The target is a site-specific integrase from Bacillaceae, or possibly one domain of it: MLLSEALENYQSDKMLEGYSLQTLKAYTVQYNLLVKHFPQEVKLEEIEHRDLKAYLVKDSERLKPASLGYRIHFVKSLFKWANDEGFIKNNPARKPKEPKTSIRI

The starting design is a 71-residue minibinder: SEAETQKLVSQIYILMIQIENEKDPKEIRRLIRQLKAVADRLLRVAPEYKKGITMSEDKKGNFDFSFLNLN

The two are predicted to dock like this:
């Protein structure tokens, strides 16, 4: 399964689960970031832990805390979904823990 | 349920992003009210998140919110 196909299926599943338009727009942002970083024809099973770490580290210093936290959360959610659905045998996003995310106004 | 929990977790992150990027004080206050409501709902559905959510507001209106996803 291509990464692009997995992302489209994931978004469709979340739309059917009644996720809000606001949430689905946030998915589109994360979708575009992933397809921009990875080769267009990359298969989901070809993505390893080190590839995901490189993706997340790339912008980590310039991202605001909630933006980085959500990016990590989305990657983990996508690959957990793909593993639960049986599209991949191993979850390459299992190890990274989501960080504690804080905002102060 | 686990599905409802994950939906609420996503909403918390998205609201935190919106607050981080909003400049209008009226809109920030509206978003904070929404964030509090979603956090309260998450704590009702998944009480274990009590240890992962910290929020406080002082008399000057300064607001702090911390979130740790348990999954």

The site has two parts. The binder's first helix lies against the target's helices, around Thr23, Ala66, Tyr70 and His73, while its second strand pairs with the target's tail, from Thr101 to Ile105. All structures and effects on binding here are a model's predictions, plausible but never measured. We compare each mutant with the parent, meaning the best design so far.

## Mutant 1

We begin on the binder's strand, with tyrosine in place of Phe63 and glutamate in place of Asp64. The predicted effect is neutral. Tyr63 keeps the backbone pairing with the target's Ile105 and adds some packing there, while Glu64 inherits the salt bridge to Arg104. With the chemistry so similar, we keep the parent.

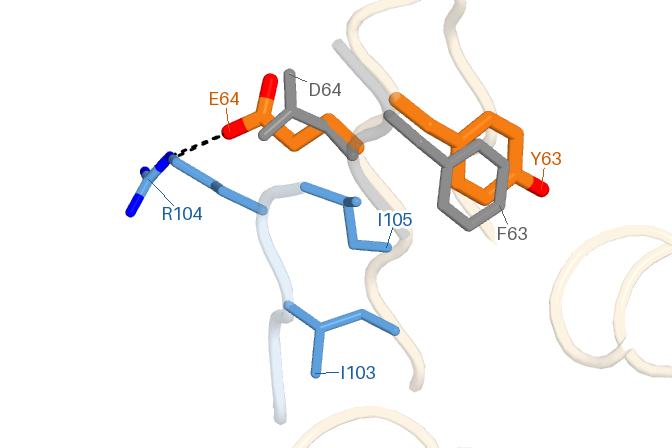
Tyr63 and Glu64 near the target's Ile103, Arg104 and Ile105, with old side chains gray, new ones orange and target residues blue. These views use one predicted model apiece and draw its polar contacts as dashes; some don't hold up in repeat predictions, and the text doesn't count them.

## Mutant 2

Now put aspartate in place of Gln6, on the first helix, again with glutamate in place of Asp64. This is expected to help, and it becomes the parent. Gln6 only grazes the target's Tyr19 and His73, whereas Asp6 hydrogen-bonds to both and to Ser77. The binder's Glu2 also gains a salt bridge to the target's Lys80. Glu64 still pairs with Arg104 and was part of a neutral mutant before, so the aspartate is the likelier contributor.

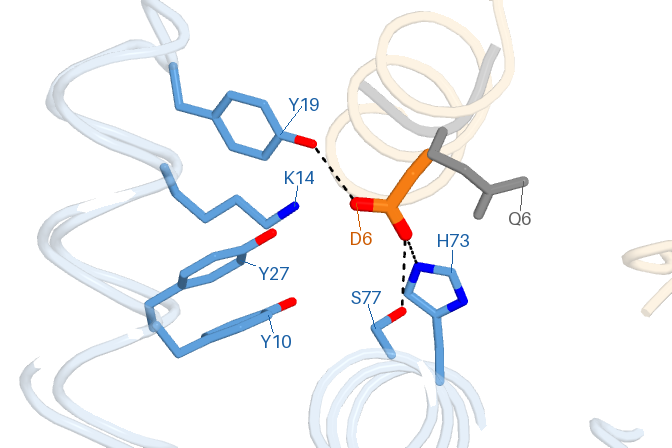
Aspartate in place of Gln6, near the target's Lys14, Tyr19, His73 and Ser77.

## Mutant 3

Methionine in place of Leu35, in the second helix, comes with leucine in place of the terminal Asn71. The predicted effect is negative. Old and new residues alike only brush the target, at Ile103 for position 35 and around Lys76 for position 71. The binder's Met16 loses touch with the target's Ser102, but the contacts offer little explanation.

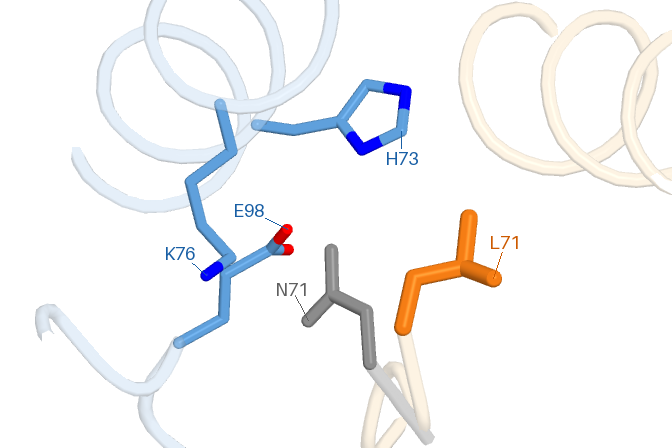
Leucine in place of Asn71, near the target's His73, Lys76 and Glu98.

## Mutant 4

Back on the strand, we have tyrosine in place of Phe63 and methionine in place of Phe67. Together they are expected to hurt. Backbone pairing with the target's Ile105 and Thr101 survives, but the binder's Ile14 loses its packing on Tyr70, and its Leu68 on Lys100. Tyr63 was tolerated earlier, so suspicion falls on the flexible methionine replacing a rigid ring.

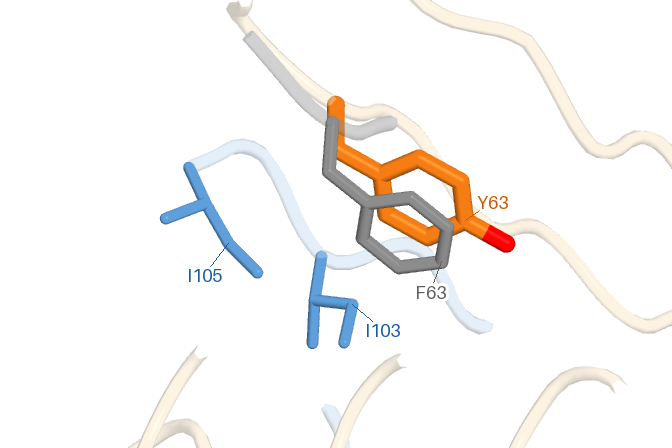
Tyrosine in place of Phe63, near the target's Ile103 and Ile105.

## Mutant 5

Next come leucine in place of Ile19 and valine in place of Ile28, on the first and second helices. No real change is predicted, and the parent stays. Leu19 still rests against the target's Ile103 and Ile105, and Val28 against Ile105. This greasy patch seems to accept small changes in hydrophobic shape.

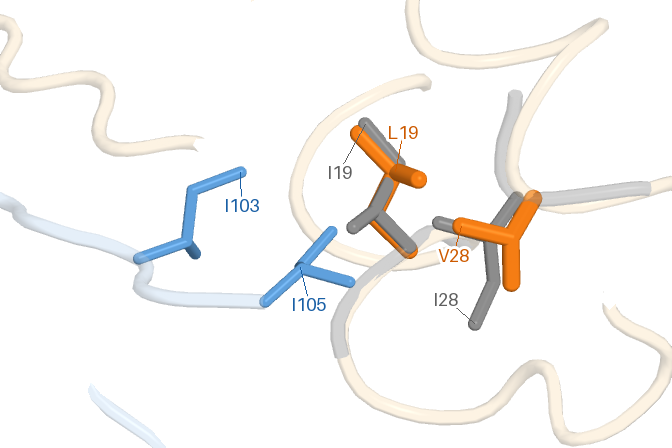
Leu19 and Val28 with the target's Ile103 and Ile105.

## Mutant 6

Take glycine in place of Asn62, on the strand, and tyrosine in place of Leu68, in the loop after it. The predicted effect is positive, so both edits carry forward. Position 62 hardly meets the target's Ile105 either way. Leu68 lies against the target's Lys100, and Tyr68 covers Pro99 as well. Aromatic rings stack well on proline, which may explain the gain, though the glycine could contribute too.

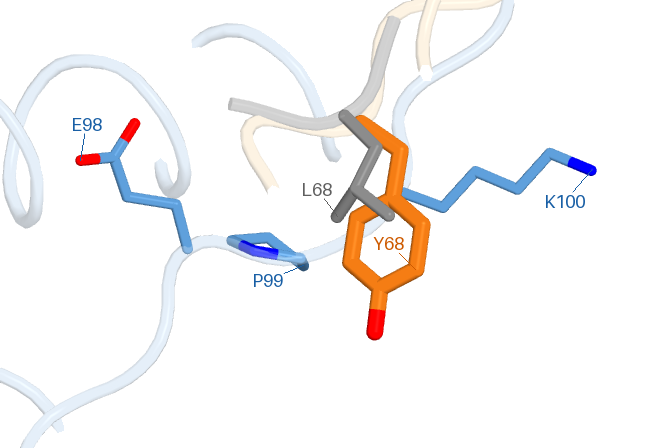
Tyrosine in place of Leu68, near the target's Glu98, Pro99 and Lys100.

## Mutant 7

With glutamine in place of Glu64 and alanine in place of Phe67, the predicted effect is strongly negative. Gln64 still touches the target's Arg104 but has no charge for a salt bridge. Ala67 keeps the backbone pairing with Thr101, yet the binder's nearby Asn69 lets go of the target's Glu98. Phe67 bonds to the target through its backbone, so its ring may serve to support the binder's own structure. Either edit could be costly.

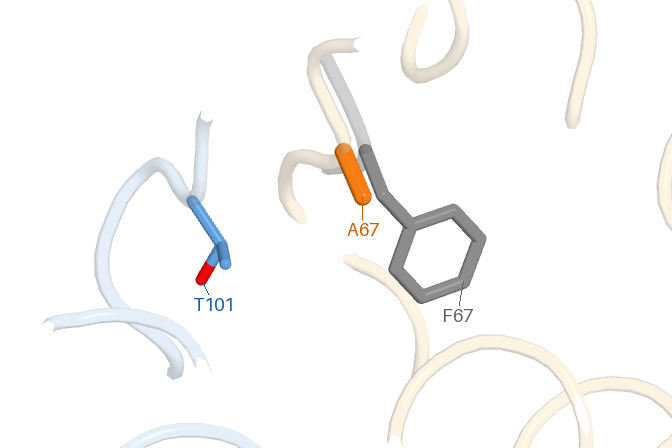
Alanine in place of Phe67, beside the target's Thr101.

## Mutant 8

Here we have isoleucine in place of Val9, on the first helix, and lysine in place of Phe67. This is expected to hurt badly. Ile9 sits against the target's His73 just as valine does. Lys67, however, makes no lasting contact, so the pairing with Thr101 is gone, and the binder's Ile19 and Ile28 lose Ile105. A charge at position 67 plausibly unsettles the hold on the whole tail.

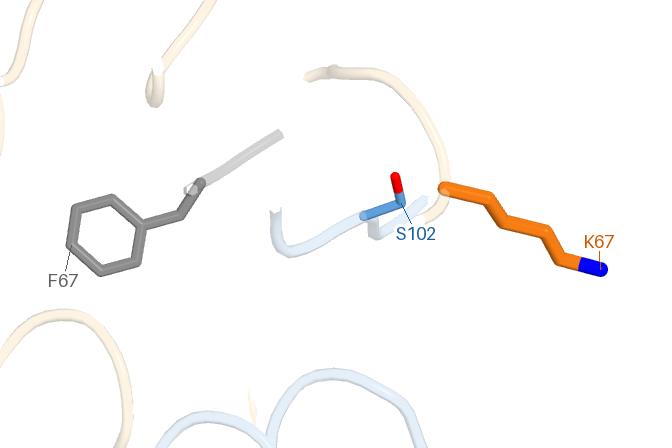
Lysine in place of Phe67, near the target's Ser102, with the old binder laid onto the new pose.

## Mutant 9

Isoleucine in place of Leu35 and glutamate in place of Phe63 are expected to make little difference, so the parent remains. Position 35 stays at the fringe of the target's Ile103. Glu63 preserves the backbone pairing with Ile105, although the binder's Ile19 loses its packing there. Position 63 apparently works through its main chain and can do without a ring.

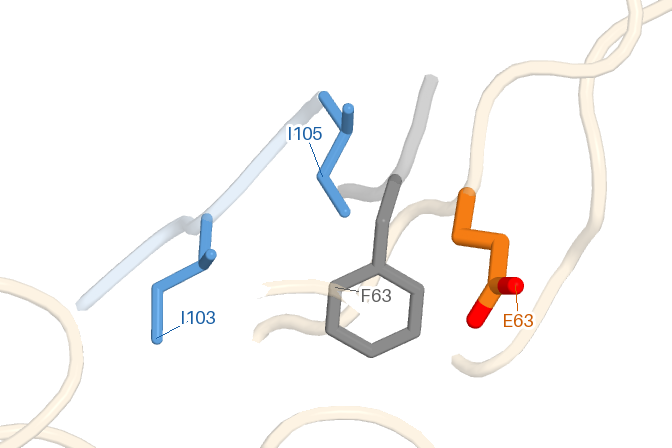
Glutamate in place of Phe63, near the target's Ile103 and Ile105.

## Mutant 10

Consider glutamine in place of Glu20, late in the first helix, and arginine in place of Lys50, in the third. The pair is expected to help, and gives us a new parent. Gln20 keeps the packing on the target's Lys64 and Ile103 but gives up Ala66, which the binder's Tyr13 now touches. Position 50 has no steady contact before or after. These small shifts do not clearly account for the gain.

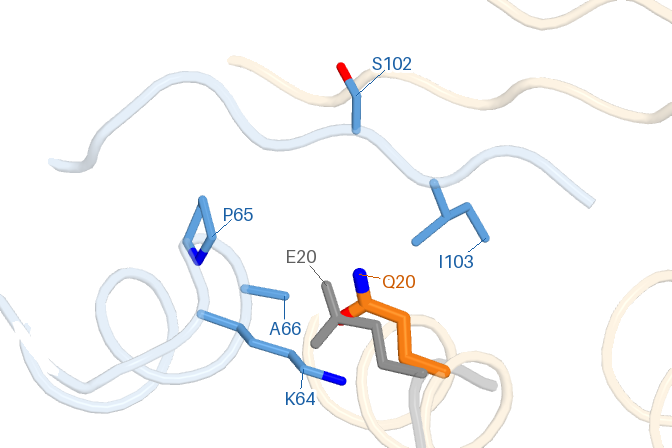
Glutamine in place of Glu20, near the target's Lys64, Ala66 and Ile103.

## Mutant 11

For alanine in place of Gly62 and aspartate in place of Phe67, the predicted effect is large and negative. Asp67 leaves the target's Thr101 and ends up beside Glu98, acid against acid. The strand slips by two residues: the binder's Phe63 now pairs with Ile103, its Gly61 takes over Ile105, and Ala62 skims the tail. Either edit may drive the slip, but losing Phe67 is again a likely cause.

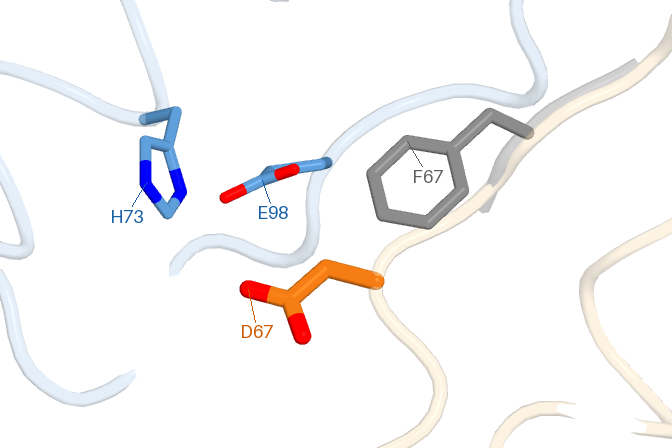
Aspartate in place of Phe67, near the target's His73 and Glu98, with the old binder laid onto the new pose.

## Mutant 12

Now try aspartate in place of Glu64 and phenylalanine in place of Tyr68. The prediction is essentially unchanged, and so is our parent. Asp64 keeps the salt bridge to the target's Arg104, and Phe68 still covers Pro99 and Lys100. Either acid seems to serve at 64, and the hydroxyl at 68 looks dispensable.

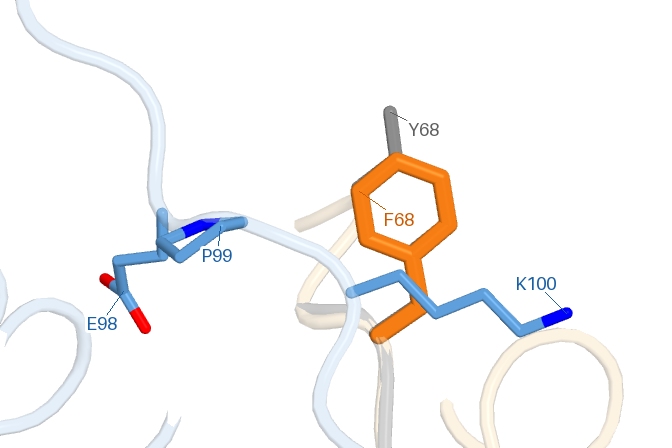
Phenylalanine in place of Tyr68, near the target's Glu98, Pro99 and Lys100.

## Mutant 13

On the first helix, glutamine in place of Asp6 and glutamate in place of Lys7 are expected to hurt. In the parent, Asp6 forms a salt bridge with the target's Lys14 and hydrogen bonds with His73 and Ser77; glutamine loses them all. Glu7 keeps the lysine's contact with Tyr19 and adds hydrogen bonds to Ser20 and Thr23. These apparently fall short of compensating, and the binder's Val9 and Tyr13 also lose some packing.

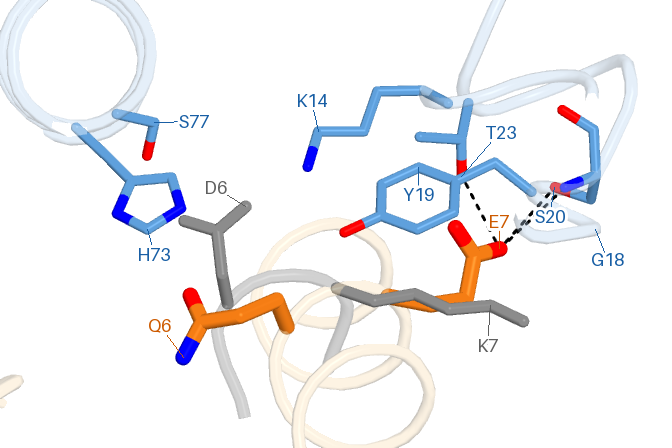
Gln6 and Glu7 near the target's Lys14, Tyr19, Ser20, Thr23, His73 and Ser77.

## Mutant 14

We again put glutamine in place of Asp6, this time with aspartate in place of Lys7. The predicted effect is about nil, and we keep the parent. Gln6 again loses the aspartate's polar links, though it now leans on the target's Tyr19. Asp7 hydrogen-bonds to Ser20 and Thr23, and the binder's Ser10 gains bonds to Thr23 and Tyr70. Only position 7 differs from the previous mutant, so the shorter acid seems better at offsetting the loss of Asp6.

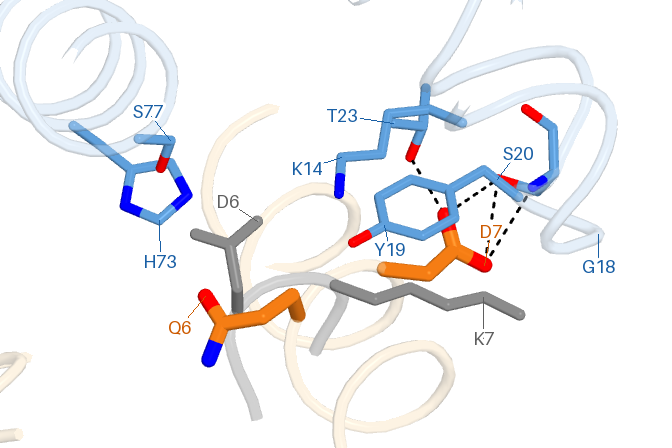
Gln6 and Asp7 near the target's Lys14, Tyr19, Ser20, Thr23, His73 and Ser77.

## Mutant 15

Glycine in place of Ile14, midway along the first helix, joins glutamate in place of Tyr68. The predicted effect is negative. Ile14 fills the space between the target's Thr23, Ala26 and Tyr70, while glycine scarcely reaches Tyr70 and is a poor helix former. Glu68 retains Lys100 but loses Pro99. Both edits remove packing, so either could be responsible.

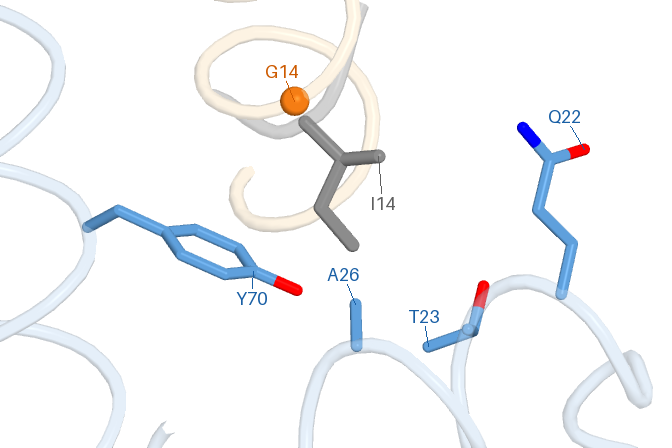
Glycine in place of Ile14, near the target's Thr23, Ala26 and Tyr70.

## Mutant 16

With leucine in place of Ile14 and arginine in place of Gln18, we expect neither help nor harm, and the parent stands. Leu14 meets the same target residues, Thr23, Ala26 and Tyr70, suggesting that hydrophobic bulk matters more than branching. Arg18 still lies against the target's Gln22, and the lost hydrogen bond there has no evident cost.

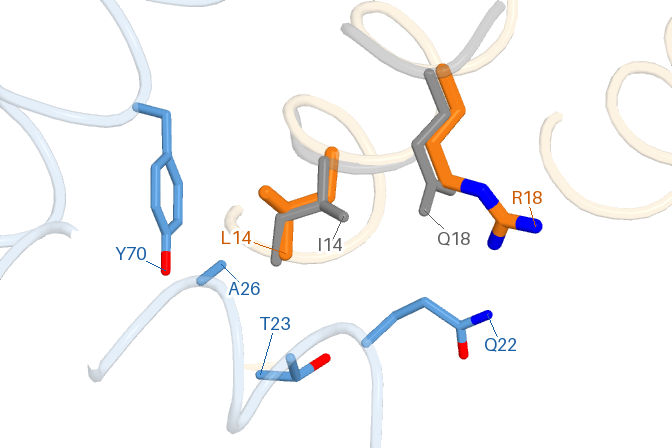
Leu14 and Arg18 near the target's Gln22, Thr23, Ala26 and Tyr70.

## Mutant 17

Histidine in place of Asp6, together with arginine in place of Tyr68, is expected to hurt. His6 hydrogen-bonds to the target's Tyr19 and Ser77, but loses the bond to His73 and the salt bridge to Lys14. Arg68 touches Lys100 and, like glutamate, misses Pro99. We cannot divide the cost between the two edits.

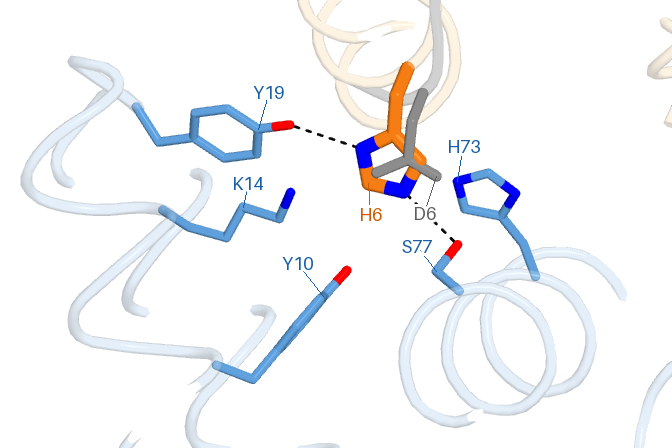
Histidine in place of Asp6, near the target's Lys14, Tyr19, His73 and Ser77.

## What the predictions favor

The best design overall is mutant 10: SEAETDKLVSQIYILMIQIQNEKDPKEIRRLIRQLKAVADRLLRVAPEYRKGITMSEDKKGGFEFSFYNLN

It carries Asp6, Gln20, Arg50, Gly62, Glu64 and Tyr68. Its predicted gain over the start is large, and its interface is modelled with confidence.

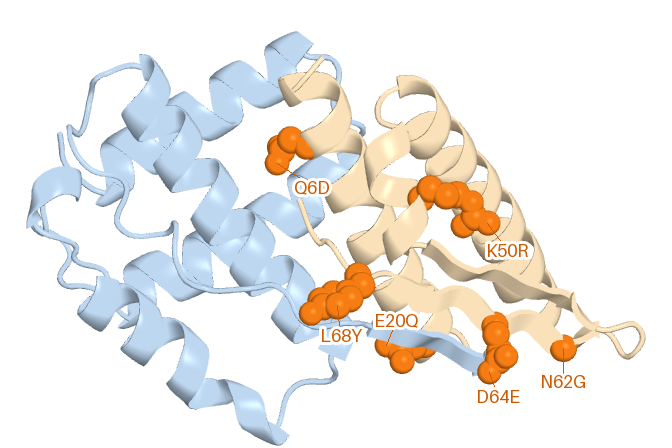
The final complex, with the target pale blue, the binder pale orange and side chains that differ from the start as orange spheres.

On the binder's first helix, the predictions favor aspartate at 6, facing the target's Lys14, His73 and Ser77, although aspartate at 7 can apparently make up for its absence. Position 14 suits isoleucine or leucine. Tyr13, Met16 and Ile17 pack against the target's helices and tail, but were never varied. Aliphatic side chains at 19 and 28 cover the target's Ile103 and Ile105. Gln20 and Arg50 are favored as a pair, for reasons that remain unclear.

Along the strand, the predictions favor unbroken backbone pairing from binder positions 63, 65 and 67 to the target's Ile105, Ile103 and Thr101. They prefer an acid at 64 for Arg104 and an aromatic ring at 68 over Pro99 and Lys100, while position 63 is permissive. Avoid glycine at 14 and charged residues at 68, bearing in mind that each came with another edit. Above all, keep Phe67: every mutant that replaces it is expected to hurt, most of them badly.